The target was a DNA-binding protein from Chromobacterium.

Target sequence: MTYPTKCQYTVRPTLSTDEFAKAVGLRSPSIRKSYSRKGHALGIQPIKLPNGKLRWPLDKIEQLLTGAQQ

Starting design, an antibody Fv with heavy chain (H:) and light chain (L:), each numbered sequentially from its first residue: VH: QVQLVESGGGLIQPGGSLRLSCAASGFPVRNFAMSWVRQAPGKGLEWVSVISTDGSIYYADSVKGRFTISRDNSKNTLYLQMNSLRAEDTAVYYCARSLPGRPALRYWGQGTLVTVSS VL: QSALTQPPSASGSPGQSVTISCTGTSSDIGGSNSVSWYQQHPGKAPKLMIYEVSYRPSGVPDRFSGSKSGNTASLTVSGLQAEDEADYYCSSSVGGTYVLVFGGGTKLTVL

Backbone model:
């Protein structure tokens, strides 16, 4: 049996807020506070799921971490 | 773009020491978890060590106490200091960079051969 | 420990599909979404083909797909081509960390 088919063409790898915070060296509350204030953190806009949880696009996080210096 | 180049391999007697280097380009090593993975001739892949972005370090039981992973962020280089080498340490040693927030090893160097022989 | 078990070999003819299994435990495969697959041609470094069970990094053809059921992860290579002949390794993380365990490898032969 395969995975349920949901948005296969639009599904992108994402991190949880805890995973994102750990990847960028911040605490989860700081990420949540930035999202609450600005709708993003470190210039990255998360996807908000119907259950209210935030998912942070892995490709955007990688671009951030790769291009942190010139 | 992303490139990892290992060096420092060679032939060494048991009990000897070698330091492997992995020069990285296209990304800052401090921003990613960096791993060493080895492969004995004709055998499979064996994870050796990782240094994560927060500086946490882990080793395979087979090398713990003998190998030390480190990085020099100013040289953008990862190191593996290997002491008390044994014949079973003979392998090609690969440097690898993970994806952010995931353990999968996205980029690999071409490896450097370490031969430990009497 | 959490050794991952793969068949030592697999084969298929050009154009066919082959599935390679990777069996572990509930702690490494069953309870983990960190399953990855690596392709290695002779004399070359491994290449990441699949991560997080089923995602392909950019540059990997869509004929490579991954799945998981229970404690067994699977890599399926469809539309087999000669260049798919290589060794394939599965991997998973230990305890959701950057610590990895690898399977023993599967030599895929294209007939």
């Amino acid at each position: 049996m395969t995975y349920p088919t949901k948005c296969q063409y639009t599904v992108r790898p994402t991190l949880s807020t805890d995973e994102f915070a750990k990847a960028v060296g911040l605490r989860s509350p700081s990420i949540r506070k930035s999202y609450s204030r600005k709708g993003h953190a470190l210039g990255i806009q998360p996807i908000k799921l119907p259950n209210g949880k935030l998912r942070w696009p892995l490709d955007k996080i990688e671009q951030l971490l790769t291009g942190a210096q010139q | 773009q992303v490139q990892l180049v290992e060096s420092g391999g060679g032939l060494i007697q048991p009990g000897g020491s070698l330091r492997l280097s992995c020069a990285a380009s296209g990304f800052p090593v401090r921003n990613f978890a960096m791993s060493w993975v080895r492969q004995a001739p004709g055998k499979g892949l064996e994870w050796v060590s990782v240094i994560s972005t927060d500086g946490s370090i882990y080793y395979a039981d087979s090398v713990k106490g003998r190998f030390t992973i480190s990085r020099d962020n100013s040289k953008n280089t990862l190191y593996l200091q290997m002491n008390s080498l044994r014949a079973e340490d003979t392998a090609v040693y690969y440097c690898a960079r993970s994806l952010p927030g995931r353990p999968a090893l996205r980029y690999w160097g071409q490896g450097t051969l370490v031969t430990v022989s009497s | 420990q959490s050794a991952l078990t793969q068949p030592p070999s697999a084969s298929g003819s050009p154009g066919q599909s082959v599935t390679i299994s990777c069996t572990g435990t509930s702690s490494d495969i069953g309870g983990s979404n960190s399953v990855s697959w690596y392709q290695q041609h002779p004399g070359k470094a491994p290449k990441l083909m699949i991560y997080e069970v089923s995602y392909r990094p950019s540059g990997v053809p869509d004929r490579f797909s991954g799945s998981k059921s229970g404690n067994t992860a699977s890599l399926t290579v469809s539309g087999l081509q000669a260049e798919d002949e290589a060794d394939y390794y599965c991997s998973s993380s230990v305890g959701g960390t950057y610590v990895l365990v690898f399977g023993g490898g599967t030599k895929l032969t294209v007939l």

Every structure and every binding effect described here was computed by a model; none was measured in an experiment.

The first round made a single change, H:R102E, in the third heavy-chain loop, CDR-H3. The original H:Arg102 was heavily engaged: its side chain hydrogen-bonded to the backbone of target Thr14, lay against target Leu15 and formed a salt bridge with target Glu19, although it also sat near the like-charged target Arg55. The change was computed to be strongly unfavorable, and the starting design remained the incumbent. With H:Glu102 the model could no longer place the two proteins together with confidence. The likely reason is charge: glutamate cannot pair with target Glu19, and would tend to repel it.

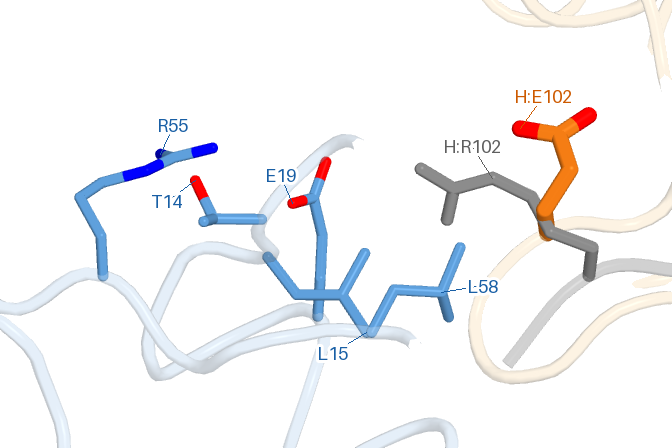
H:R102E, with the old side chain in gray, the new one in orange and target residues Thr14, Leu15, Glu19, Arg55 and Leu58 in blue. Throughout, dashed lines are the polar contacts of just the one model drawn; some don't hold up in repeat predictions, and the text doesn't count them.

The next round combined H:F27L/F32W in CDR-H1 with H:T53M in CDR-H2. H:Phe27 lay against target Thr66, H:Phe32 covered target Glu62, Leu65 and Thr66, and H:Thr53 only grazed target Lys22. The triple change was expected to be a weaker binder, so the incumbent stayed. The whole pose shifted. H:Leu27 now only brushed target Ala23 and Leu65, H:Trp32 kept just Leu65, and H:Met53 had no steady partner. H:Arg106 gained a salt bridge with target Glu62, but H:Pro28 lost its contact with Thr66. Poorer aromatic coverage of the target's Leu65–Thr66 end may have contributed, though the round cannot say which change mattered most.

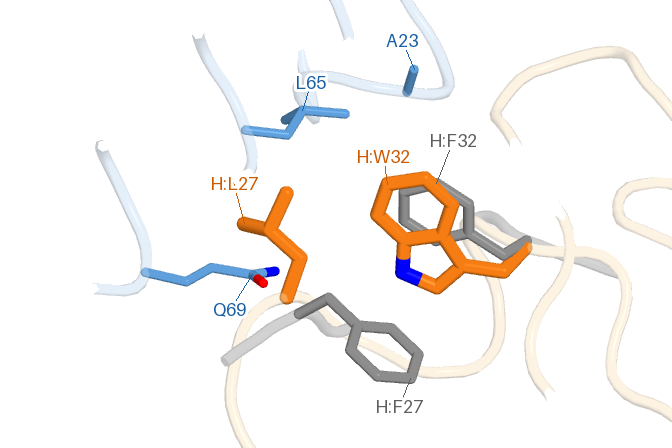
H:F27L/F32W, with the old binder laid onto the new pose, near target Ala23, Leu65 and Gln69.

Attention then moved to CDR-L3 of the light chain, with L:G95N. L:Gly95 had no steady contact with the target. Predicted affinity was essentially unchanged, and the incumbent was kept. L:Asn95 touched nothing on the target either, which fits the flat result: a polar side chain had been added where it met no partner.

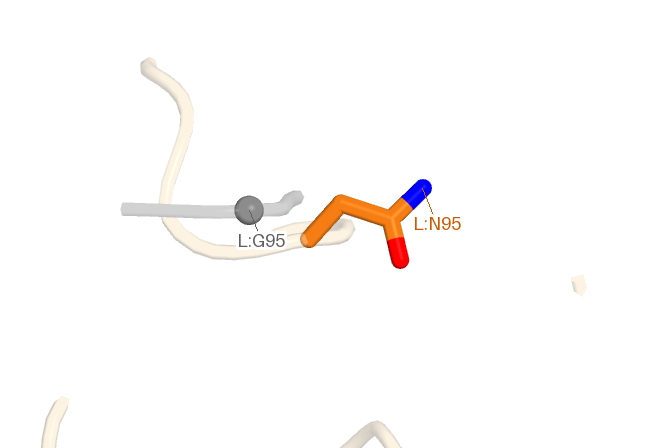
L:G95N, at a position with no target residue close enough to be drawn.

Two positions earlier in the same loop, L:S93G removed a small polar side chain that also had no steady contact with the target. This version ranked better in the predictions and became the new incumbent. L:Gly93 made no contact of its own, and no other contact was seen to change, so the interface does not explain the gain. An effect on the loop's own shape is possible, since glycine is the most flexible residue, but that is only an inference.

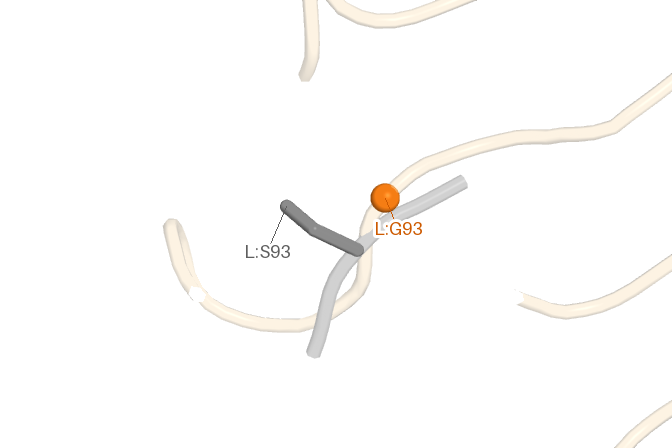
L:S93G, at a position with no target residue close enough to be drawn.

Starting from that incumbent, the following round joined H:P28L in CDR-H1, H:G101I in CDR-H3 and L:Y55L in CDR-L2. H:Pro28 rested on target Thr66, H:Gly101 just grazed target Leu15 and Ala23, and L:Tyr55 lay against target Pro13. Predicted affinity fell by a large margin, and the incumbent held. Yet contact had not simply been lost. H:Ile101 reached target Leu15, Glu19, Lys22 and Ala23, L:Leu55 stayed on Pro13, and H:Leu28 moved to target Gln69. What disappeared was the hydrogen bond from H:Arg102 to the backbone of Thr14, along with contacts from H:Phe32 to Glu62 and from H:Pro100 to target Ile61. One reading is that the added bulk disturbed better-placed neighbors, but the three changes were not separated.

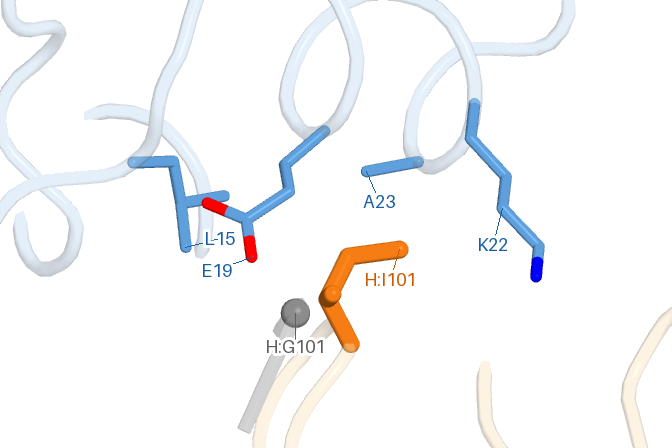
H:G101I, near target Leu15, Glu19, Lys22 and Ala23.

Another triple followed: H:F32Y in CDR-H1 with H:R97K/P100V in CDR-H3. H:Phe32 covered target Glu62, Leu65 and Thr66; H:Arg97 formed a salt bridge with Glu62; H:Pro100 nestled among target Leu58, Ile61, Glu62 and Leu65. The combination was computed to be far less favorable, leaving the incumbent in place. The model found no trustworthy placement for the complex, so there were no new contacts to interpret. Lysine keeps arginine's positive charge, so a lost charge cannot be the explanation. All three changes fell on residues that held the same target helix, and their separate shares are unknown.

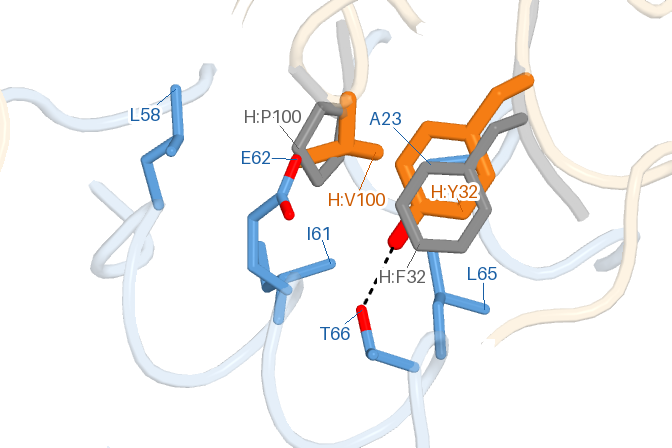
H:F32Y/P100V, near target Ala23, Leu58, Ile61, Glu62, Leu65 and Thr66.

The same arginine changed again in H:G26S/R97S, together with L:Y55W. H:Gly26, in CDR-H1, merely grazed target Thr66; H:Arg97 held its salt bridge with Glu62; L:Tyr55 rested on Pro13. The result ranked worse, and the incumbent was retained. L:Trp55 did widen its contact, touching target Val11 as well as Pro13, and H:Ser26 still only skimmed the target, at Thr66 and Gly67. H:Ser97, however, had no steady contact. Serine is uncharged and cannot form a salt bridge, which probably hurt, even though H:Arg106 and H:Tyr107 both moved in to engage Glu62. H:Asn31 also lost its hydrogen bond to the backbone of Leu65.

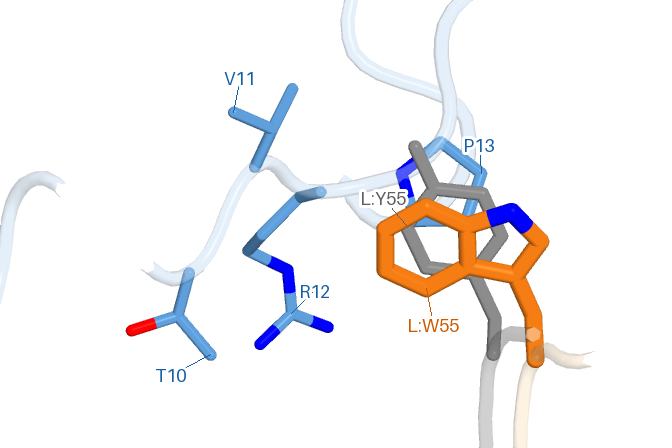
L:Y55W, near target Thr10, Val11, Arg12 and Pro13.

Three CDR-H3 positions then changed at once, as H:R97K/L99A/R102N. H:Arg97 paired with Glu62, H:Leu99 only skimmed target Leu58 and Glu62, and H:Arg102 held its cluster of Thr14, Leu15 and Glu19. The design was expected to be a much weaker binder, and the incumbent survived. None of the three new side chains kept a steady contact, and the pose shifted, bringing L:Glu52 close to the like-charged Glu19. Asparagine carries no charge, so it could not replace the salt bridge with Glu19; that agrees with the failure of glutamate at the same position, although the other two changes may also have counted.

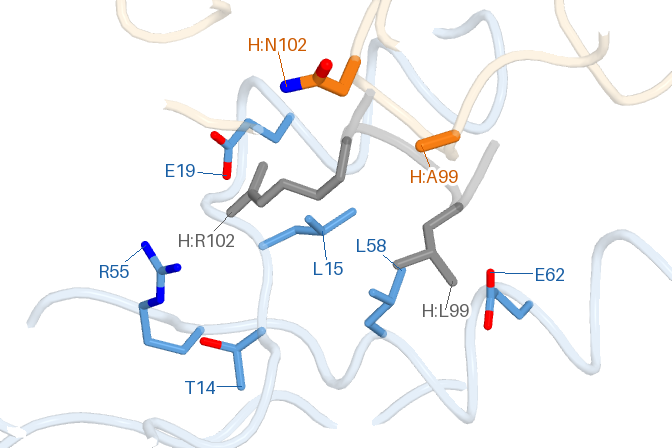
H:L99A/R102N, near target Thr14, Leu15, Glu19, Arg55, Leu58 and Glu62.

A lone change came next, H:Y107F, at the far end of CDR-H3, where H:Tyr107 just grazed target Glu62. The predictions put it level with the incumbent, which was not replaced. H:Phe107 grazed Glu62 in the same way, while H:Arg30 picked up a contact with target Gln70. The two residues differ only by a hydroxyl group, which apparently did little here.

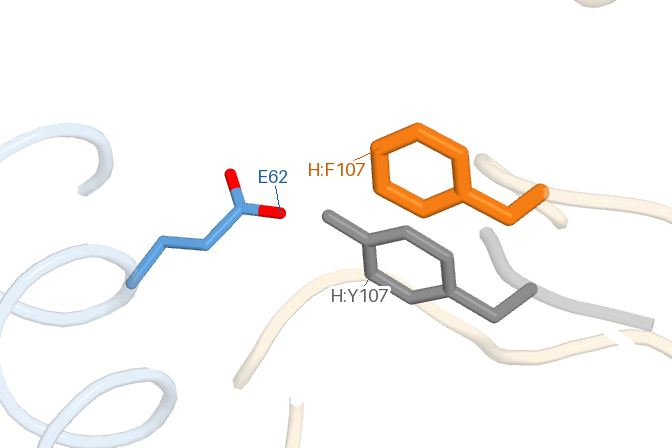
H:Y107F, near target Glu62.

Back in CDR-L3, L:V94A trimmed a side chain that had no steady contact with the target. Predicted affinity increased, and this design became the incumbent. L:Ala94 touched nothing either, but H:Leu99 now rested on target Leu58. The smaller residue may have let the neighboring loops settle differently; the contacts hint at this without proving it.

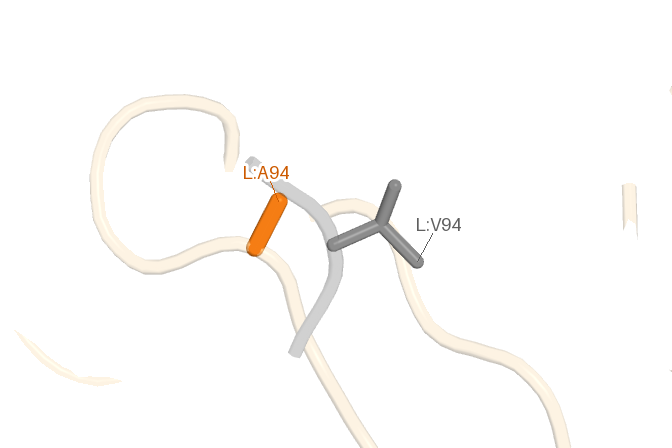
L:V94A, at a position with no target residue close enough to be drawn.

In CDR-L2, L:P57L replaced a proline that had no steady contact with the target. It was computed to be unfavorable, and the incumbent stayed. L:Leu57 found no partner, and the newly gained contact between H:Leu99 and Leu58 vanished. That loss fits the lower ranking, but how a change at this distance caused it is not clear.

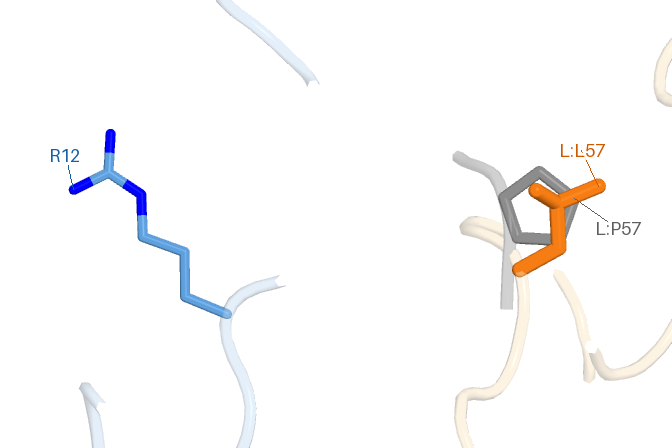
L:P57L, near target Arg12.

H:T53H returned to CDR-H2, where H:Thr53 did no more than brush target Lys22. The outcome was a predicted tie, so the incumbent was not displaced. H:His53 nevertheless hydrogen-bonded through its side chain to the backbone of Lys22 and lay against Ala23. Visible new contacts, in other words, brought no predicted gain by themselves.

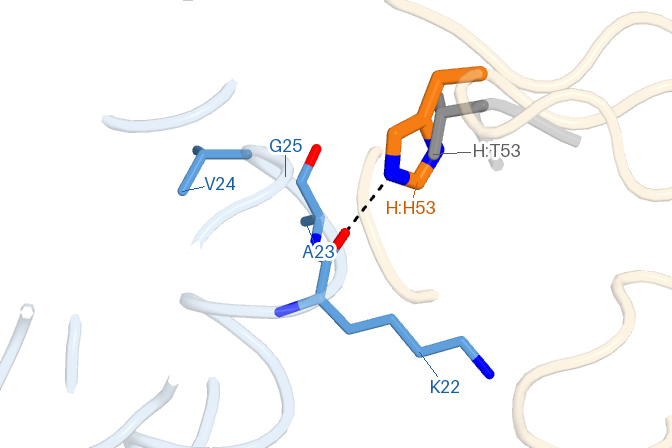
H:T53H, near target Lys22, Ala23, Val24 and Gly25.

Elsewhere in CDR-H2, H:Y58Q exchanged an aromatic residue that had no steady contact with the target. Predicted binding barely moved, and the incumbent was kept. H:Gln58 was equally uninvolved, consistent with a position outside the working interface.

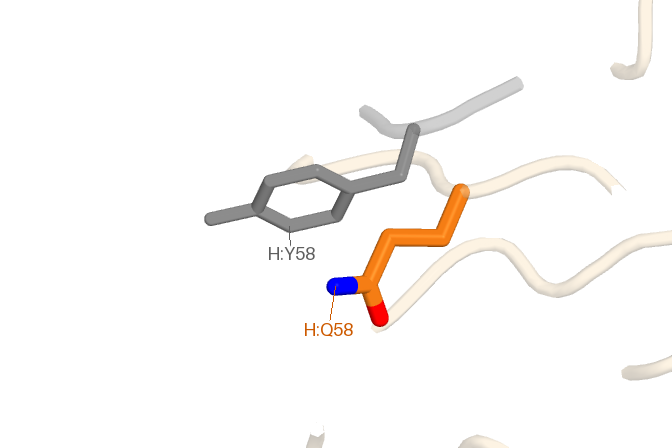
H:Y58Q, at a position with no target residue close enough to be drawn.

H:G101M then put a long, flexible side chain where H:Gly101 only grazed Leu15 and Ala23. It ranked about equal to the incumbent, which remained. H:Met101 reached Leu15, Glu19, Lys22 and Ala23, but H:Arg102 lost its contact with Leu15. The new greasy contact may simply have been offset by that loss.

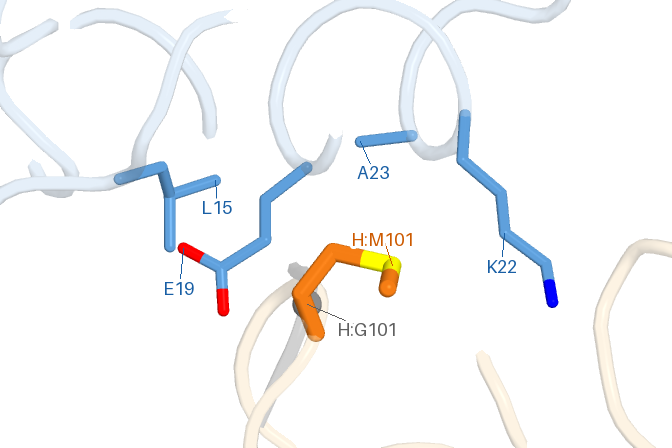
H:G101M, near target Leu15, Glu19, Lys22 and Ala23.

One more round combined H:T53H/L99Y with L:G95N. H:Thr53 brushed Lys22, H:Leu99 rested on Leu58, and L:Gly95 touched nothing. The trio was expected to be a stronger binder and became the incumbent. H:His53 again engaged Lys22 and Ala23, H:Tyr99 covered both Leu58 and Glu62, L:Asn95 grazed Glu19, and the backbone of L:Arg56 hydrogen-bonded to target Arg12. H:Phe32 lost its contact with Glu62. Since H:T53H and L:G95N had each been neutral alone, the larger aromatic ring at H:99 is a plausible source of the gain, but it was never tested by itself.

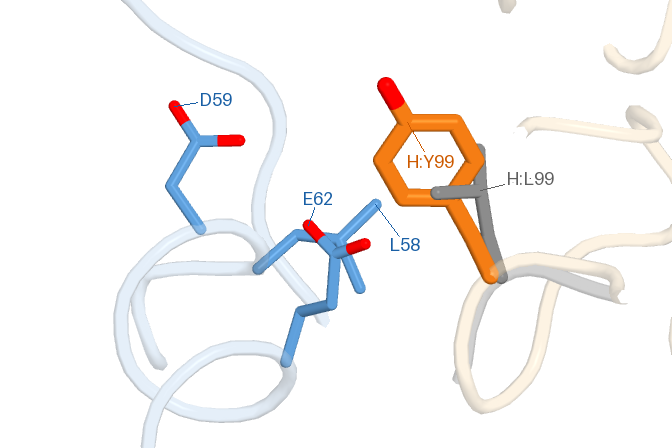
H:L99Y, near target Leu58, Asp59 and Glu62.

That design was the best overall, and was predicted to bind far more strongly than the starting one. It carried H:T53H/L99Y and L:S93G/V94A/G95N.

Final design, heavy chain then light chain: VH: QVQLVESGGGLIQPGGSLRLSCAASGFPVRNFAMSWVRQAPGKGLEWVSVISHDGSIYYADSVKGRFTISRDNSKNTLYLQMNSLRAEDTAVYYCARSYPGRPALRYWGQGTLVTVSS VL: QSALTQPPSASGSPGQSVTISCTGTSSDIGGSNSVSWYQQHPGKAPKLMIYEVSYRPSGVPDRFSGSKSGNTASLTVSGLQAEDEADYYCSSGANGTYVLVFGGGTKLTVL

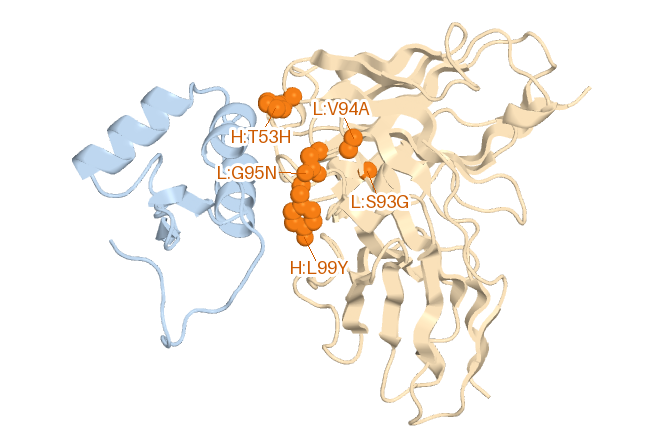
The whole final complex, with the target in pale blue, the binder in pale orange and the side chains that differ from the start as orange spheres.

Taken together, the predictions favored a binder that met this target with both charge and greasy surface. The clearest demand was for a positive side chain at H:102, facing Glu19: glutamate alone was heavily penalized, and asparagine appeared in another poor combination. Arginine at H:97, facing Glu62, looked valuable too, since lysine and serine occurred only in losing designs, but always with other changes. Around Leu58, Ile61, Leu65 and Thr66, the favored design kept H:Phe27, H:Phe32 and H:Pro100 and added an aromatic residue at H:99; the substitutes tried at the first three all came in losing groups, so their individual importance remains uncertain. On the light chain, L:Tyr51 and L:Tyr55 lay against Pro13. Leucine and tryptophan at L:55 kept that contact, yet appeared only in weaker-ranked combinations.

Small residues were favored at L:93 and L:94, away from the target, for reasons the contacts did not show, and L:Pro57 was better left alone. Bulk at H:101 added contact without predicted benefit. The main things to avoid were negative charge opposite Glu19 and the assumption that more contact means better binding.